# Mutating an antibody Fv against a DUF503 protein

An exposed glutamate, set in a strand just before a pair of leucines, marks this site on the DUF503 domain-containing protein from Dactylosporangium. The binder is an antibody Fv. However plausible they look, all structures and binding effects here are computed, not measured.

Target: MYTGTAVFDLLLPDDSRSLKAKRSYVRPLIAYLRKFEVSVAEVGALDLTGRTEVGIAVVAAEAAHVREVLDTCERAVAGRPEFELLSVRRRLHGGDDE

Starting Fv: VH: QVQLQESGPGLVKPSETLSLTCTVSGGSGILSGYIWGWIRQPPGKGLEWIGSIYDNGMTKYNPSLKSRVTISVDTSKNQFSLKMNSMTAADTAVYYCARIGIGSIYGDGRPYVKFFEYWGQGTLVTVSS VL: QSALTQPPSVSGAPGQRVAISCTGSSANIGAGSPVHWYQQLPRTAPKLLIYGTNIRPSGVPDRFSGSQSGTSASLVITGLQPEDEADYFCQSFDRSLRAYVFGTGTKVTVL

Modelled complex:
Amino acid sequence: MYTGTAVFDLLLPDDSRSLKAKRSYVRPLIAYLRKFEVSVAEVGALDLTGRTEVGIAVVAAEAAHVREVLDTCERAVAGRPEFELLSVRRRLHGGDDE
Amino acid sequence: QVQLQESGPGLVKPSETLSLTCTVSGGSGILSGYIWGWIRQPPGKGLEWIGSIYDNGMTKYNPSLKSRVTISVDTSKNQFSLKMNSMTAADTAVYYCARIGIGSIYGDGRPYVKFFEYWGQGTLVTVSS
Amino acid sequence: QSALTQPPSVSGAPGQRVAISCTGSSANIGAGSPVHWYQQLPRTAPKLLIYGTNIRPSGVPDRFSGSQSGTSASLVITGLQPEDEADYFCQSFDRSLRAYVFGTGTKVTVL
């Protein structure tokens, strides 16, 4: 069993000046990422109106499938023009544990 | 290798709309996971990013120009276009189209980079009455 | 686009070393945004020279190198050659302007 995670560090549009405005940008991104069958949530910069960190997690039997899903999500986030993707932090955990 | 070629009028009257087209040839075409952009250079001066279009059709514009700019794509012709309203003499420049490269350059926590990978030859647009 | 400032010109004899500075701010280079460099030969379009601070695309000679520290970046040309006579522009992302910004440009003259 292999588990993969990614954290996307994002700059929001300049009109994101309240947490309500931020939510209107972040919620569609989260909904879109869920289509790739990952667990997804805002995981950082929660009190900032102009920044966010969105985390995803996926589990699969093969490490190659985990990487493929993380790559797909990364490309999807990088292609959203309303955000600027500032950094990506990925981790892969696994082995034949059970 | 990908090639880009700008086309459009070289002369525009003040207050009118500039319309330019970039034709993409070679490579995998326009919707192959790349971002496409417009940059301009006033004669003898520096470069200014105008805006970009993503493979999903969404656009991002320089905030200083956003109110006057529209970028669009025609995938059937492998073309993307720039329209800029309310042209003035200050808009006289060479206009370039470009392909934007994307990548991560370091390990976890790394900066994500976007850079202007391939450029067209440029087309001079003069705004004059 | 004065977010990134470069010296207007630098010069050197063939074989010498020249360096071009690119001075930014805490909103761009100082925030960790990588710097890219473009060479523009006379009457031609810009060409990518360095991306990601120090990475040379295929076909760019190793006499070109880049670095970045604090709020500034530098392009170094060693073994200067006559064909290096061109304008050089740095470029980065500015988090405050939310725009890709270019430096003011540096003309390199080979003596």

Numbering is sequential along each chain. Antibody residues are marked heavy or light, and all others belong to the target. At the start, heavy Lys60, heavy Lys114 and light Tyr100 converge on that glutamate, Glu84, while CDR-H3 runs along the strand at Leu86 and Val88. Each round mutates the incumbent, the best design so far.

## Round 1

Light Tyr100Arg leaves predicted binding about unchanged. The tyrosine's hydrogen bond to Glu84 becomes a salt bridge, and heavy Lys60 gains a hydrogen bond to the Phe83 backbone, but heavy Lys114 loses its own bridge to Glu84. One cation seems simply to replace another. The incumbent stays.

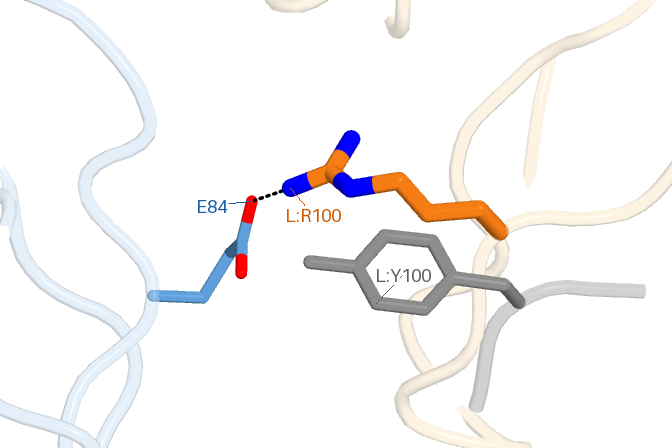
Light Tyr100Arg beside Glu84, with the old side chain gray, the new one orange and target residues blue. These views use one predicted model apiece and draw its polar contacts as dashes; the discussion ignores those that don't recur across predictions.

## Round 2

The heavy Tyr112Thr variant is a weaker predicted binder than the incumbent. The tyrosine lies against Glu74, Ala78, Leu85 and Val88 and pairs its backbone with Leu86. The variant cannot be placed reliably, so its contacts are unknown, though a polar threonine may suit this largely nonpolar patch poorly. It is dropped.

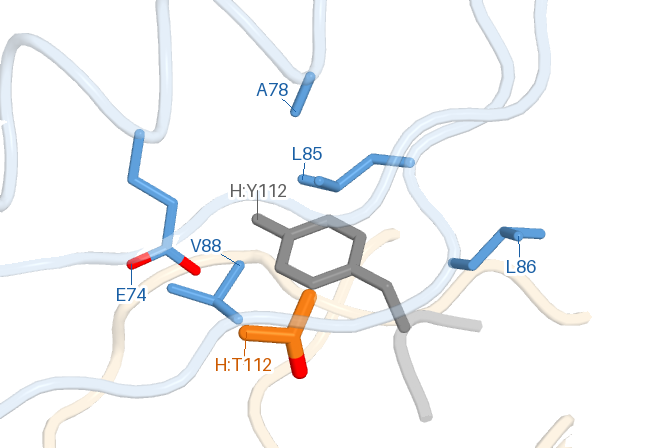
Heavy Tyr112Thr with Glu74, Ala78, Leu85, Leu86 and Val88.

## Round 3

Heavy Gly57Ala + heavy Gly109Ser appears to boost modelled binding. Heavy position 57 has no lasting contact either way. Heavy Ser109 rests against Arg89, and the backbone hydrogen bond to Val88 passes from heavy Gly109 to heavy Arg110. Heavy Asp108 also pairs its backbone with Arg90, and heavy Lys60 meets Pro81. Longer strand pairing may explain the gain, though neither mutation is tested alone. Both are kept.

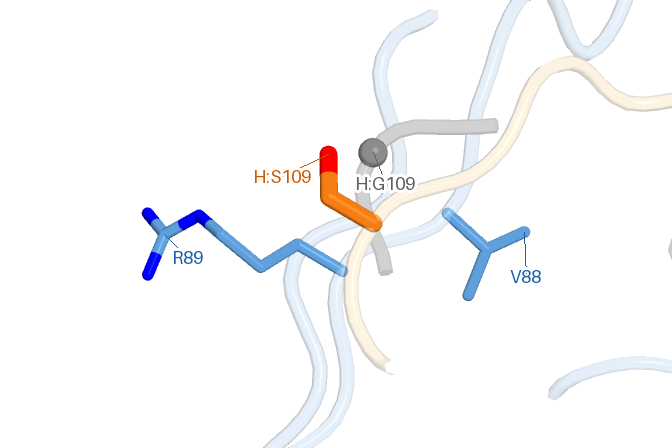
Heavy Gly109Ser with Val88 and Arg89.

## Round 4

With heavy Ser109Pro, predicted affinity climbs sharply. The proline touches Ser87 as well as Arg89, and heavy Asp108 trades its backbone bond to Arg90 for a salt bridge with Arg91. The ring probably adds packing surface while stiffening CDR-H3 in a shape that fits the strand. This becomes the incumbent.

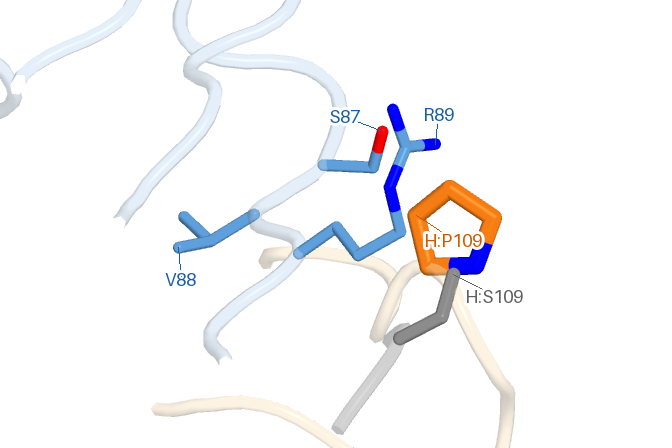
Heavy Ser109Pro with Ser87, Val88 and Arg89.

## Round 5

Taken on its own, heavy Lys60Met appears to disfavor computed binding. This CDR-H2 lysine lies against Pro81 and forms a salt bridge with Glu84, whereas methionine only grazes them. Similar length apparently cannot make up for the missing charge. The lysine stays.

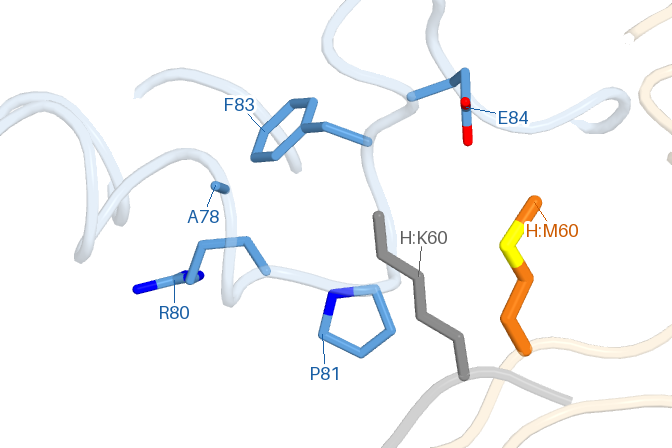
Heavy Lys60Met near Pro81, Phe83 and Glu84.

## Round 6

Heavy Met58Gly + heavy Tyr112Val strengthens predicted binding. Heavy position 58 stays marginal, brushing Gly79 before and Pro81 after. Heavy Val112 gives up the tyrosine's contacts with Glu74 and Ala78 but keeps the Leu85 packing and Leu86 backbone bond. Light Arg98 gains a hydrogen bond to the Gly50 backbone, light Tyr100 settles against Glu84, and light Arg95 leaves Leu11.

Valine is shaped like threonine, so nonpolar character may matter more than size here, although the background has changed since round 2 and the glycine may contribute. Both mutations carry forward.

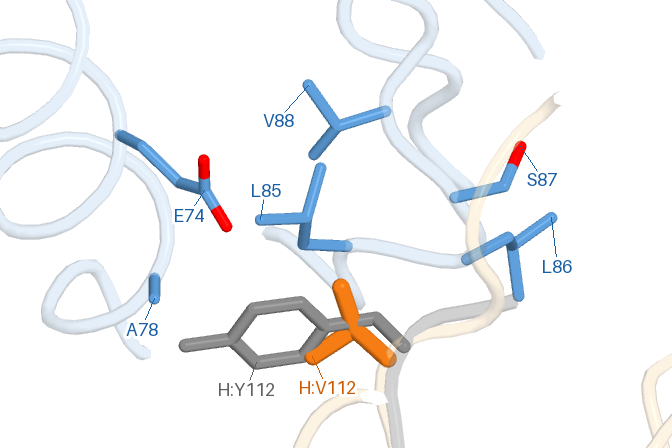
Heavy Tyr112Val with Glu74, Ala78, Leu85 and Leu86.

## Round 7

My guess from the modelling is that heavy Tyr106Trp + light Phe93Leu strengthens binding. Neither aromatic at heavy position 106 holds a contact. Light Leu93 keeps the phenylalanine's packing with Glu84 but loses Leu11 and Leu86, while light Arg95 regains Leu11. These contacts do not readily explain the gain. The pair joins the incumbent.

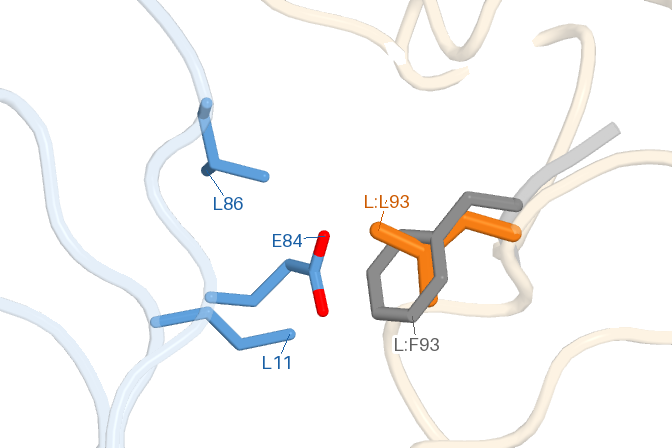
Light Phe93Leu with Leu11, Glu84 and Leu86.

## Round 8

The heavy Asn56Pro + heavy Ile105Asp variant is expected to bind more weakly than the incumbent. Neither original residue has a steady contact. In a shifted pose, the proline meets Tyr32, the aspartate bridges to Arg67, and CDR-H1 lands on Arg75. Heavy Tyr54 leaves Pro81, and heavy Arg110 loses a salt bridge that the incumbent makes with Glu74. The new contacts seem not to repay these losses, and the pair is discarded.

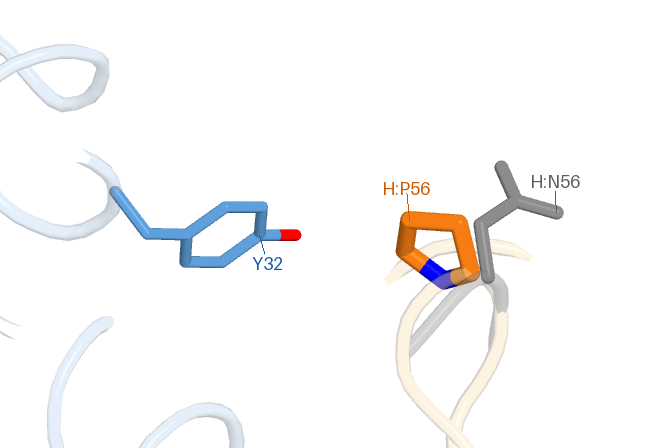
Heavy Asn56Pro with Tyr32, the old binder laid onto the new pose.

## Round 9

Heavy Asn56Pro + heavy Arg110Thr appears to compromise predicted binding severely. The proline just brushes Tyr32. The threonine keeps the backbone bond to Val88 and removes a positive charge near Arg90, but forfeits the Glu74 bridge. The pose shifts toward Arg75, with heavy Tyr54 leaving Pro81, light Arg95 leaving Leu11 and light Arg98 leaving Asp14. The lost bridge is a plausible cause, but this pair cannot establish it. The incumbent stands.

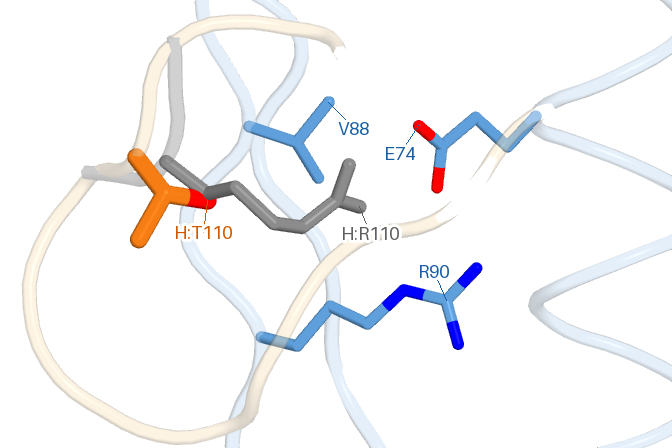
Heavy Arg110Thr with Glu74, Val88 and Arg90.

## Round 10

With heavy Tyr54Phe + light Arg98Gln, modelled affinity falls steeply. Without the hydroxyl, the heavy-chain ring keeps Gly79 but loses Pro81. The glutamine preserves the arginine's contacts with Leu11, Leu12 and Asp14, but not its hydrogen bond to the Gly50 backbone. Heavy Lys114 gains a bond to the Ala78 backbone. Either mutation could be responsible, and neither is kept.

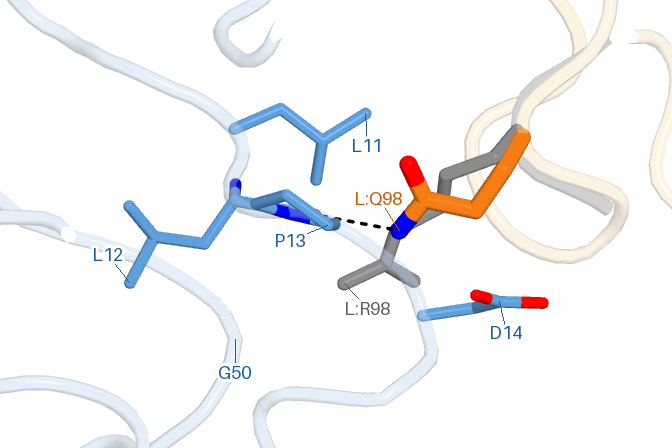
Light Arg98Gln with Leu11, Leu12, Asp14 and Gly50.

## Round 11

Heavy Ile102Val + heavy Ile105Asp appears to disfavor computed binding strongly. Neither isoleucine holds a contact, but in a shifted pose the valine meets Glu74 and Arg75 and the aspartate again pairs with Arg67. Heavy Lys60 and heavy Arg110 lose their salt bridges, and heavy Tyr54 loses Pro81. The aspartate may be drawing the Fv away from these partners. The pair is rejected.

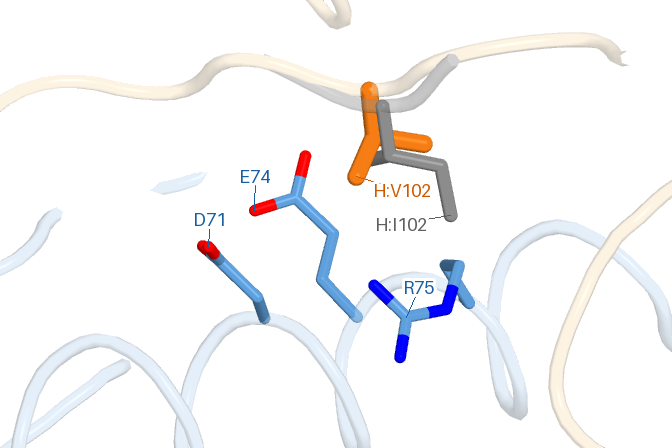
Heavy Ile102Val with Asp71, Glu74 and Arg75, the old binder laid onto the new pose.

## Round 12

Heavy Gly33Ser + heavy Arg110Thr greatly weakens predicted binding. Heavy Gly33 has no steady partner, whereas the serine's backbone bonds to Arg75 as the pose shifts. The threonine again keeps Val88 without Glu74, and the Pro81, Leu11 and Asp14 contacts of round 9 are lost again. The repetition casts suspicion on the shared mutation. Neither change is kept.

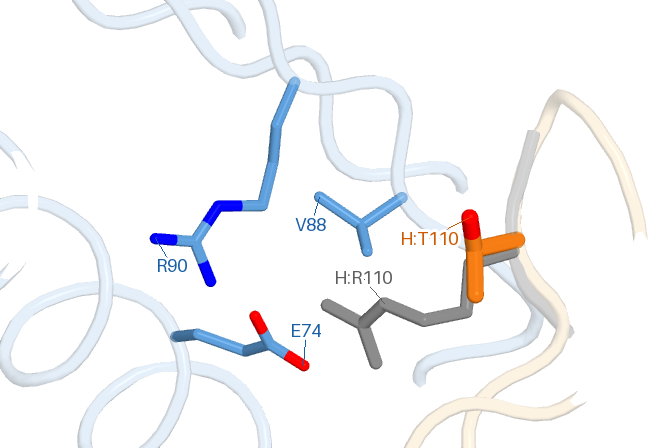
Heavy Arg110Thr beside Glu74, Val88 and Arg90.

## Round 13

My guess from the prediction is that heavy Pro111Thr + light Leu93Tyr weakens binding considerably. Heavy position 111 only skims Leu86 and Ser87 either way, and light position 93 still rests on Glu84. Heavy Val112 gains Ser87 and heavy Lys114 gains Ala78, while heavy Tyr54 loses Pro81 and light Arg98 loses Gly50. The mutated residues' own contacts do not explain the drop, though losing a proline may loosen CDR-H3. The incumbent remains.

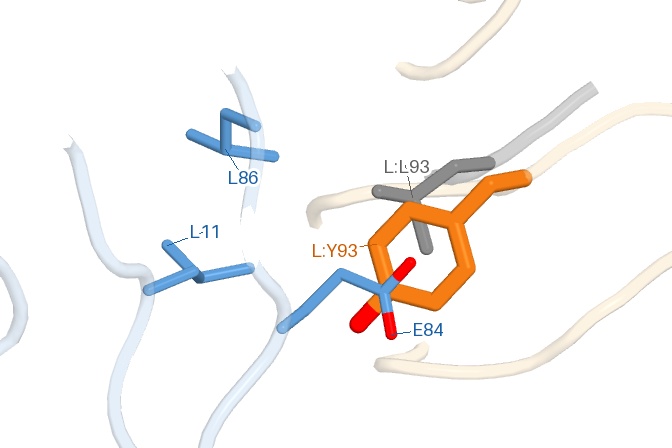
Light Leu93Tyr with Leu11, Glu84 and Leu86.

## Round 14

The heavy Arg110Asn + light Arg95Asp variant is a far weaker predicted binder. Asparagine retains the Val88 backbone bond but not the Glu74 bridge. Aspartate removes the like charge near Arg51, yet also abandons the arginine's packing on Leu11 and Leu86. The pose shifts, breaking the salt bridges to Glu84 from heavy Lys60 and to Arg91 from heavy Asp108. Relieving repulsion apparently does not cover these costs, so both arginines stay.

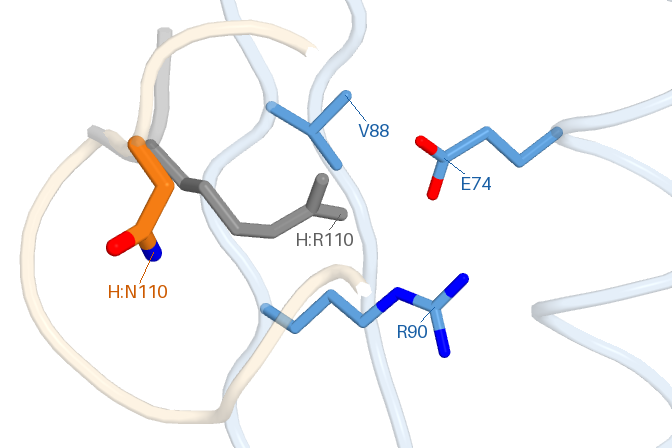
Heavy Arg110Asn with Glu74, Val88 and Arg90.

## Round 15

Heavy Arg110Thr appears to compromise modelled binding badly. The Val88 backbone bond survives, but the Glu74 bridge goes and CDR-H1 moves onto Arg75. Heavy Tyr54, heavy Lys60 and heavy Asp108 lose Pro81, Glu84 and Arg91, respectively. This mutation alone suffices for a drop like those of rounds 9 and 12, suggesting that the arginine anchors the pose. It is not adopted.

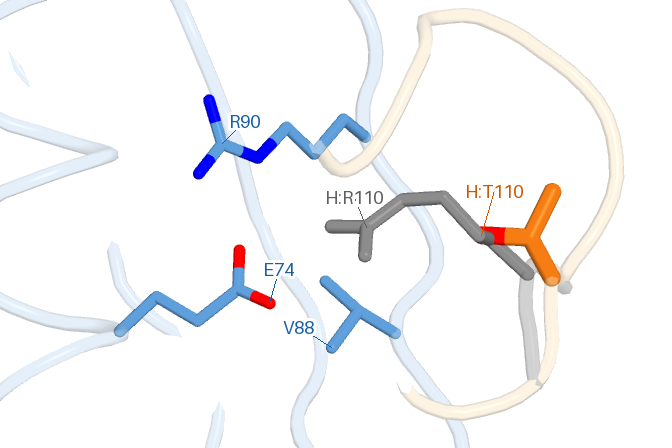
Heavy Arg110Thr shown with Glu74, Val88 and Arg90.

## The best design

The round 7 design ranks best, with a confidently modelled interface and predicted binding far above the start. It carries heavy Gly57Ala + Met58Gly + Tyr106Trp + Gly109Pro + Tyr112Val and light Phe93Leu.

Final Fv: VH: QVQLQESGPGLVKPSETLSLTCTVSGGSGILSGYIWGWIRQPPGKGLEWIGSIYDNAGTKYNPSLKSRVTISVDTSKNQFSLKMNSMTAADTAVYYCARIGIGSIWGDPRPVVKFFEYWGQGTLVTVSS VL: QSALTQPPSVSGAPGQRVAISCTGSSANIGAGSPVHWYQQLPRTAPKLLIYGTNIRPSGVPDRFSGSQSGTSASLVITGLQPEDEADYFCQSLDRSLRAYVFGTGTKVTVL

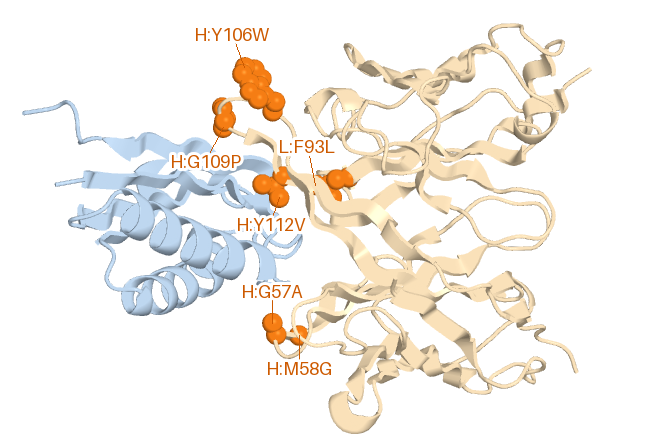
The final complex, with the target pale blue, the binder pale orange and side chains that differ from the start as orange spheres.

## What this target wants

The predictions favor a CDR-H3 that pairs its backbone with Leu86 and Val88. Along that strand, they favor proline at heavy 109 against Ser87 and Arg89, and a nonpolar side chain at heavy 112 against Leu85, where valine suffices. Charges flank this pairing: arginine at heavy 110 for Glu74 and lysine at heavy 60 for Glu84, each supported by a single mutation.

With less direct evidence, they favor keeping heavy Asp108 by Arg91, heavy Lys114 and light Tyr100 by Glu84, heavy Tyr54 on Pro81, and light Arg95 and light Arg98 around Leu11. Another cation at Glu84 brings no predicted gain. The computed results argue against neutralizing heavy Arg110 or heavy Lys60, placing threonine at heavy 112, or accepting new contacts near Arg67 and Arg75 at the cost of the established pose.